Fitting a Nanobody to the Helices of an HPt Domain

The helical surface of this HPt domain-containing protein from Chloroflexota mixes leucine, methionine and phenylalanine with small serines and charges of both signs. A binder must cover the greasy parts without stranding the polar groups beside them. The binder here was a 122-residue nanobody, and each chain is numbered sequentially.

Target sequence: MEEQAIIDMPTYNELKELMGADFAVELIDTYNIETGALIEQLGQALTSGDVAVFGRCAHSIKSSSASLGALALSQQARELEMMGKANDLTGAGQKVEKLETDFLLVKQFLEELRNEP

Starting nanobody: QVQLQESGGGLVQAGGSLRLSCAASGTIEDIIGEGWYRQAPGKEREFVATIFLGVLLFYADSVKGRFTISRDNAKNTVYLQMNSLKPEDTAVYYCAVWQLQEGGGINVEWYWGQGTQVTVSS

Predicted structure:
């Protein structure tokens, strides 16, 4: 069994039910662009050692991912946020690479969801 | 936990305006979105408007161009400006928030206000 789904379908379906399919499409499109940009900024902050920017980017990725049910990705971002709060980015490089890789999977899955009738 | 209190409802003539307020209190960190819903007698609750992730404004088609959602961060208050009101807008209006929860894992929870009555007469 896989550890966690790419998207928690109960969370995503509740969003769609409460907000409507048109909203879900708009949120997915916004998320893919905005969170992609945040992950780039996260990587830049890691390289420059800017712990405050790193933590803020991770926080934003955590919140946006959870909103669509990307709970596993959100959990990864939470771990990175905690490293920023601890002012210690030791070992963050591997976690950022995993986040980037997993975000591409989330993005692909969300694009399939947004295109469903 | 978040507590929501709506105000600003009332009776208004068709074509008139009202402004609803929703004041949030309690644990108000990690609110991902705020919104307005309404429920008319004998109908299911329906979506009206939202501010989501601080940047995404979205409206039900039935209210586009007539209603405006906004937020005053200093007061932790969300507003719904309702213009050009029609009898079909008569309903109880509910404020809702979507909050991130981090206990034991990440999930999201929805919180609802008690509602405020809006009545639009012909």
């Amino acid at each position: 069994m896989e550890e966690q789904a790419i998207i928690d379908m109960p969370t995503y379906n509740e969003l769609k039910e409460l907000m409507g399919a048109d909203f879900a499409v708009e949120l997915i499109d916004t998320y893919n662009i905005e969170t992609g940009a945040l992950i780039e900024q996260l990587g830049q902050a890691l390289t420059s050692g800017d712990v405050a920017v790193f933590g803020r980017c991770a926080h934003s990725i955590k919140s946006s991912s959870a909103s669509l049910g990307a709970l596993a990705l959100s959990q990864q971002a939470r771990e990175l946020e905690m490293m920023g709060k601890a002012n210690d980015l030791t070992g963050a490089g591997q976690k950022v690479e995993k986040l980037e890789t997993d975000f591409l999977l989330v993005k692909q899955f969300l694009e399939e969801l947004r295109n469903e009738p | 936990q978040v507590q929501l209190q709506e105000s600003g409802g009332g009776l208004v003539q068709a074509g008139g305006s009202l402004r609803l307020s929703c004041a949030a209190s309690g644990t108000i960190e990690d609110i991902i979105g705020e919104g307005w819903y309404r429920q008319a007698p004998g109908k299911e609750r329906e979506f009206v408007a939202t501010i989501f992730l601080g940047v995404l404004l979205f409206y039900a088609d039935s209210v586009k161009g007539r209603f405006t959602i906004s937020r005053d961060n200093a007061k932790n208050t969300v507003y719904l400006q309702m213009n050009s009101l029609k009898p079909e807008d008569t309903a109880v209006y509910y404020c809702a928030v979507w909050q991130l929860q981090e206990g034991g894992g990440i999930n999201v929870e929805w919180y609802w206000g008690q509602g405020t009555q809006v009545t639009v007469s012909s």

All structures and binding outcomes below were computed, and none was measured.

Initially, the binder's CDR2 loop lay against the target's M19, F23 and L27, while CDR3 reached from E14 and L18 across to K62 and R78. Each step made swaps in the best design so far and was compared with it.

Swapping W to R at position 98, in CDR3, was predicted to enhance affinity. The tryptophan had rested on the target's L15 and S67. Arginine kept the L15 contact and hydrogen-bonded to the S67 backbone, suggesting that this spot suited a long chain with a polar tip. R98 was carried forward.

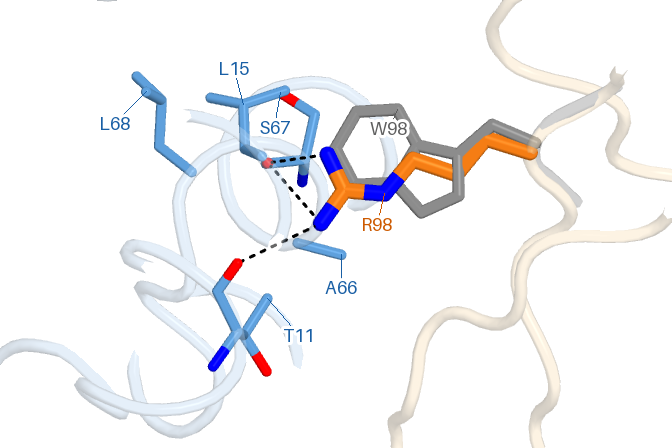
W to R at position 98 near the target's L15 and S67, with the old side chain gray, the new one orange and target residues blue. These views use one predicted model apiece and draw its polar contacts as dashes; the text goes by what most predictions agree on, which may be fewer bonds.

The next swap was L to F at position 56, in CDR2, and predicted binding declined. Leucine had touched the target's F23, E26 and L27, whereas phenylalanine met only T30. The rigid ring probably fitted this surface less well, and L56 stayed.

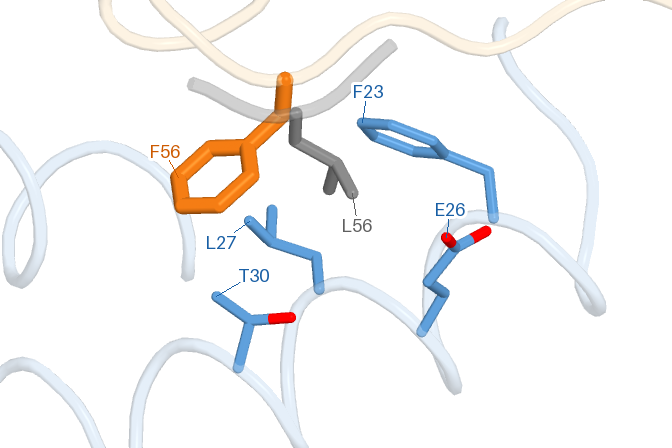
L to F at position 56, with the target's F23, E26, L27 and T30.

A variant combined I to L at position 32, G to D at 103, I to Y at 106 and W to L at 110; modelled affinity increased. Y106 gave up isoleucine's contacts with the target's K62 and R78 but reached L71 and hydrogen-bonded to S74 and Q75. In CDR1, L32 spread from S67 onto the target's S63 and A66, and D30 gained a salt bridge to K62. L110 still covered the target's E14 and L18, while D103 made no lasting contact. No single swap could be credited, and all four were kept.

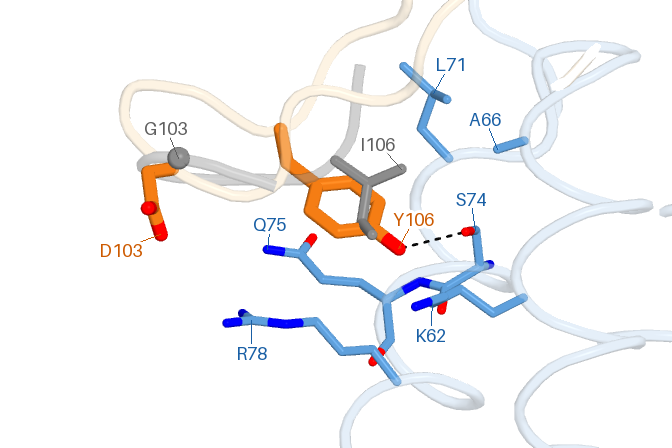
I to Y at position 106 and G to D at 103, with the target's L71, S74, Q75 and R78.

Together, L to Y at position 56, R to Y at 98, E to W at 102 and L to R at 110 were predicted to reduce affinity sharply. Y98 lacked arginine's hydrogen bonds to the backbone of the target's T11 and S67, and W102 lost the salt bridges to K62 and R78. New contacts from Y56 to the target's L27 and from R110 to E14 apparently could not compensate. The set was dropped.

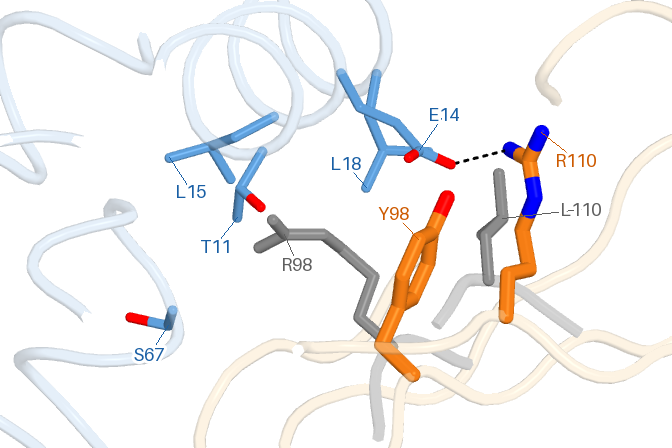
R to Y at position 98 and L to R at 110, with the target's T11, E14, L18 and S67.

The following step changed R to A at position 98 and L to P at 100, and predicted binding fell steeply. No reliable complex emerged. Alanine could not replace arginine's hydrogen bonds, and proline may have distorted CDR3 where leucine had covered the target's K62 and A66. Neither was kept.

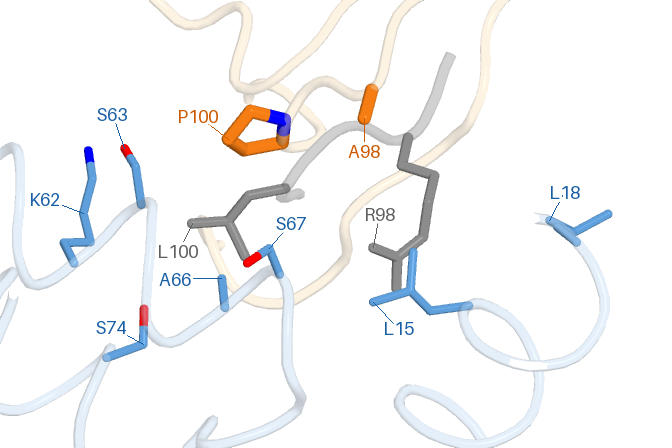
R to A at position 98 and L to P at 100, with the target's L15, K62, A66 and S67.

With Y to R at position 106 and L to I at 110, computed affinity decreased. Isoleucine preserved leucine's contacts, but R106 lost the tyrosine's hydrogen bonds and sat near the target's R78. Repulsion between like charges was a plausible cause, and the pair was discarded.

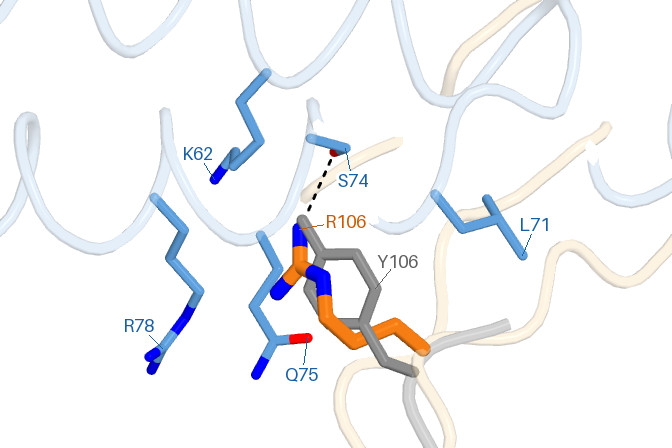
Y to R at position 106, with the target's S74, Q75 and R78.

Swapping F to Y at position 52, L to I at 53, F to L at 58 and L to Y at 100 was predicted to weaken binding greatly. Y52 actually touched more of the target's greasy patch, I53 moved from S63 and S64 to L27 and S67, and the other two kept their partners. The binder's Y106, however, lost its hold on L71 and S74. These contacts did not clearly explain so large a loss. The set was rejected.

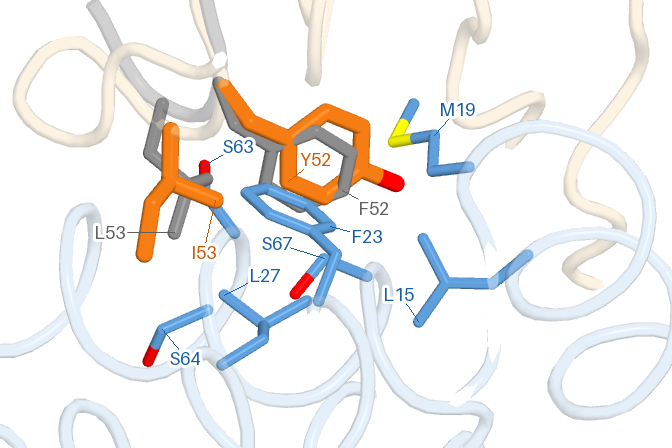
F to Y at position 52 and L to I at 53, with the target's M19, F23, L27 and S67.

Next came F to Y at position 58, L to S at 100, Y to H at 106 and L to K at 110, with a large decline in predicted binding. Y58 added contacts with the target's D22 and E26, but S100 only grazed A66, K110 lost E14 and L18, and H106 ended up at P10. Losing several nonpolar supports probably let the binder shift. None was retained.

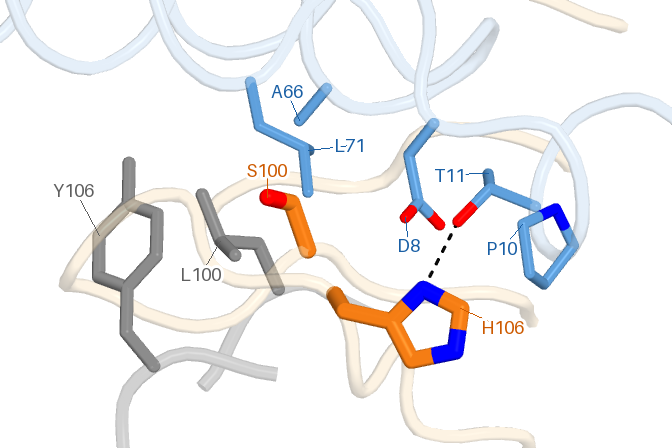
Y to H at position 106 and L to S at 100, with the old binder laid onto the new pose near the target's P10, A66 and L71.

For L to M at position 53 with Y to F at 106, modelled affinity roughly matched the best design so far. M53 reached the target's L27, Y31 and E34. F106 lost the hydrogen bonds but lay against the target's S74, Q75 and R78, hinting that the ring mattered more than its hydroxyl. The existing design stood.

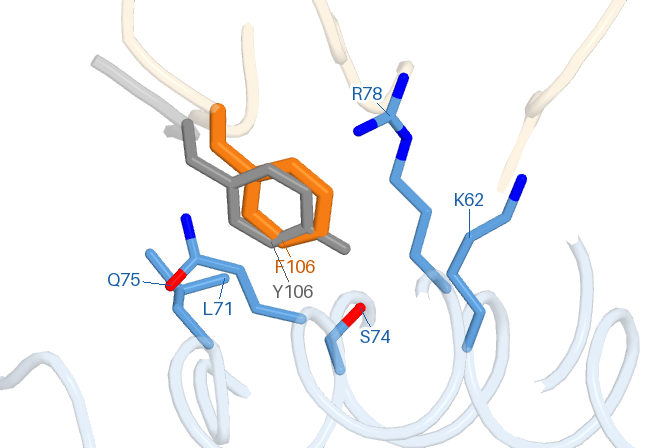
Y to F at position 106, with the target's S74, Q75 and R78.

Changing D to W at position 30, L to Y at 56, R to Y at 98 and V to I at 108 was predicted to reduce affinity severely. The swaps removed the groups that had bonded to the target's K62, T11 and S67, and added bulk. With no trustworthy pose, the cause remained uncertain, and the variant was dropped.

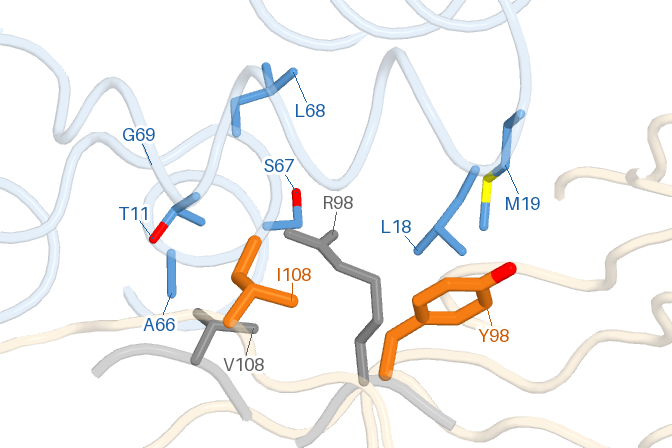
V to I at position 108 and R to Y at 98, laid onto the earlier design's pose near the target's T11, A66 and S67.

Another step made L to Q at position 32, L to F at 56, F to N at 58 and R to K at 98. Predicted binding was far poorer, and the binder's placement was unresolved. Amides replaced nonpolar groups facing the target's A66 and F23, and lysine offered fewer hydrogen-bond donors than arginine. Any of these could have contributed, and none was kept.

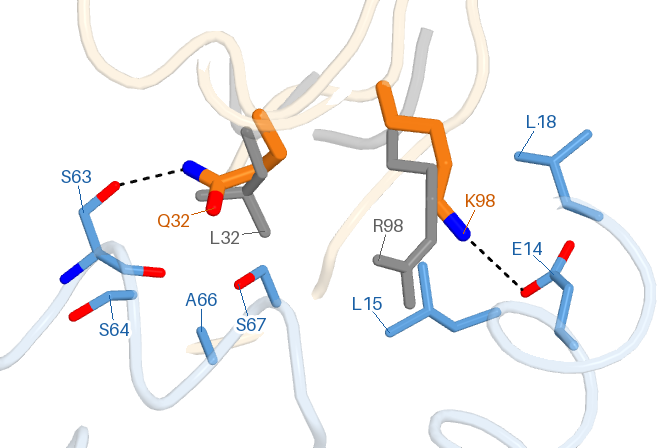
R to K at position 98 and L to Q at 32, with the target's L15, S63, A66 and S67.

With L to I at position 32, computed affinity was about level. Both isomers covered the target's S63, A66 and S67, so the earlier four-swap gain probably owed little to this position. L32 remained.

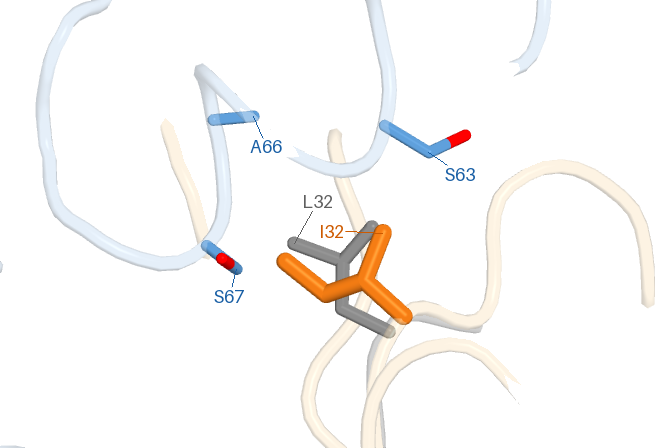
L to I at position 32, with the target's S63, A66 and S67.

The combination of L to Y at position 32, L to Y at 53, F to L at 58 and L to Q at 110 was predicted to lower affinity markedly. Y53 hydrogen-bonded to the target's L27 backbone, and L58 added E26 and L27. But Y32 and Q110 only skimmed the surfaces their leucines had covered, and R98 lost its bond to the target's S67. The losses seemed to dominate, and the set was discarded.

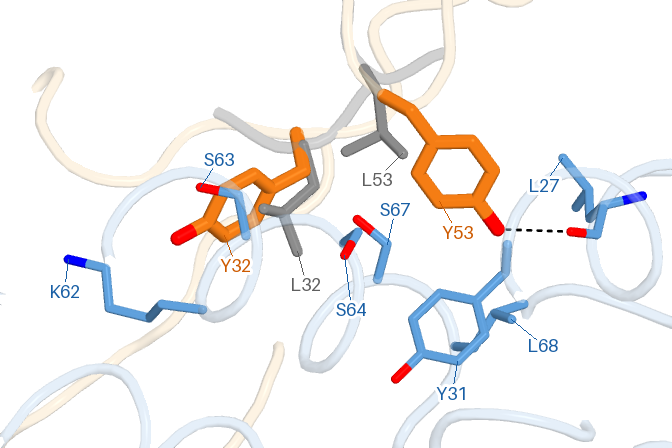
L to Y at positions 53 and 32, with the target's L27, Y31, S63 and S67.

The binder then received E to D at position 29 and L to D at 53, and predicted binding hardly changed. Neither acid at 29 engaged the target steadily, and D53 merely brushed its S60 and S63. Leucine's packing at 53 therefore seemed dispensable. The swaps were not adopted.

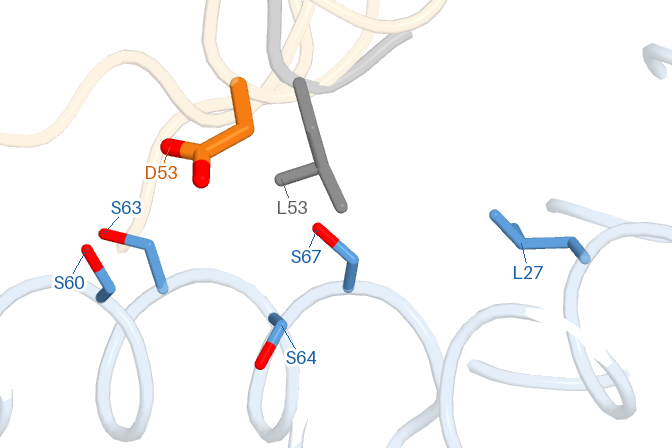
L to D at position 53, with the target's S60, S63 and S64.

With L to M at position 53 alone, modelled affinity was again similar. Methionine left the target's S63 and reached L27, T30 and Y31, so wider contact brought no evident benefit. L53 stayed.

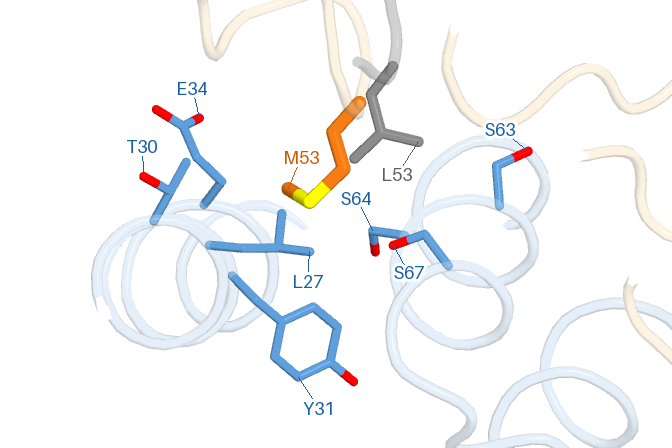
L to M at position 53, with the target's L27, T30, Y31 and S64.

Swapping D to A at position 30 and Y to F at 106 was predicted to preserve affinity. The salt bridge from position 30 to the target's K62 vanished, as did the tyrosine's hydrogen bonds. The binder's D103 now paired with R78, perhaps compensating. The best design so far was unchanged.

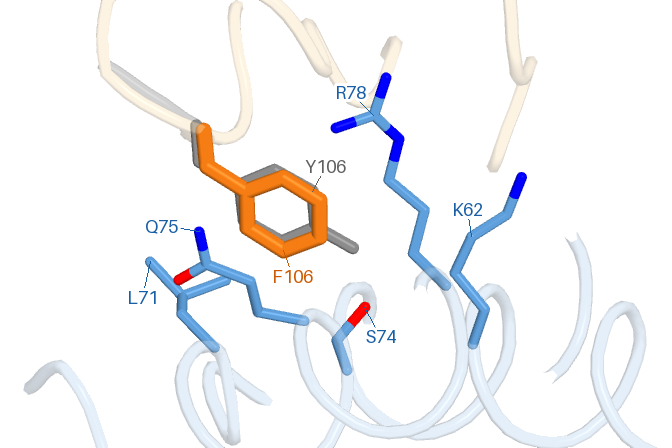
Y to F at position 106, with the target's L71, S74, Q75 and R78.

The next swap, F to M at position 58, left predicted binding about the same and was not kept. Phenylalanine had touched the target's F23, and methionine added M19, E26 and L27. An aromatic ring appeared unnecessary here.

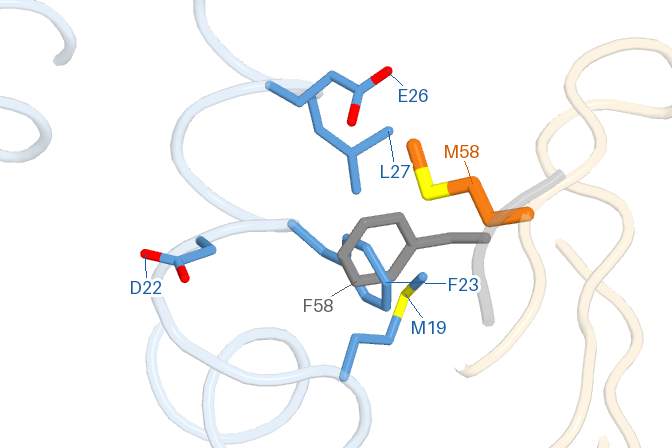
F to M at position 58, with the target's M19, F23, E26 and L27.

With L to F at position 32 and F to L at 58, computed affinity increased. F32 left the target's S63 but stayed on A66 and S67. L58 extended from F23 to M19 and L27, while the binder's F52 gained T30 and L68. CDR2 may have settled better on the nonpolar patch, although L58 had also appeared in two rejected sets and neither swap was tested alone. Both were carried forward.

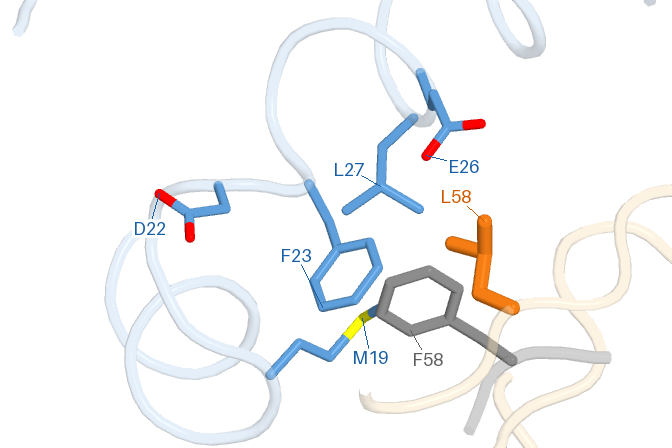
F to L at position 58, with the target's M19, F23 and L27.

Swapping F to Y at position 32 was predicted to reduce affinity. Tyrosine touched the target's S63 and A66 but lost S67. Its hydroxyl gained no hydrogen bond and may have displaced the ring, so F32 was retained.

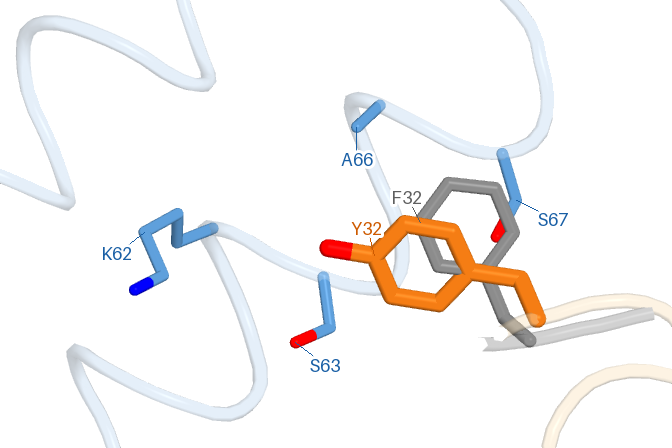
F to Y at position 32, with the target's S63, A66 and S67.

The best design overall thus carried F32, L58, R98, D103, Y106 and L110. Its interface was modelled with confidence, and its predicted binding was far better than that of the start.

Final nanobody: QVQLQESGGGLVQAGGSLRLSCAASGTIEDIFGEGWYRQAPGKEREFVATIFLGVLLLYADSVKGRFTISRDNAKNTVYLQMNSLKPEDTAVYYCAVRQLQEDGGYNVELYWGQGTQVTVSS

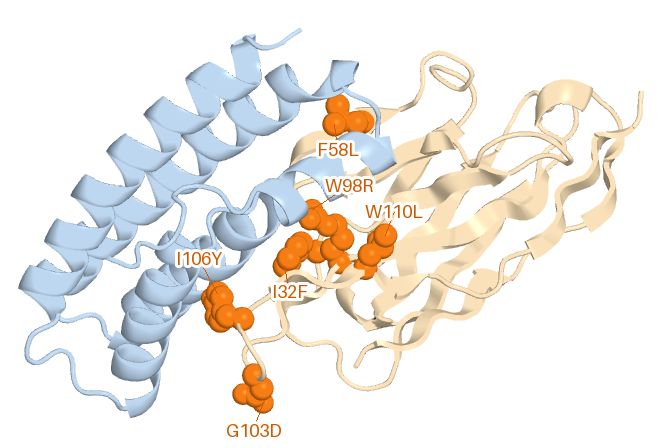
The whole final complex, with the target pale blue, the binder pale orange and side chains that differ from the start as orange spheres.

For this target, the predictions favored nonpolar packing flanked by well-placed charges. Binder F52 and L58 covered the patch around the target's M19, F23 and L27, F32 and L100 covered A66, and L110 covered L18. Arginine at binder position 98 supplied hydrogen bonds to the target's T11 and S67 backbone and, in the final model, a salt bridge to E14. An acid at 102 complemented the target's K62 and R78, and tyrosine or phenylalanine at 106 suited S74 and Q75. Binder position 53 tolerated several side chains.

The clearest swaps to avoid were phenylalanine at 56 and tyrosine at 32. Replacing R98, or placing polar or positively charged residues at 100, 106 or 110, also accompanied weaker predicted binding, though always alongside other swaps.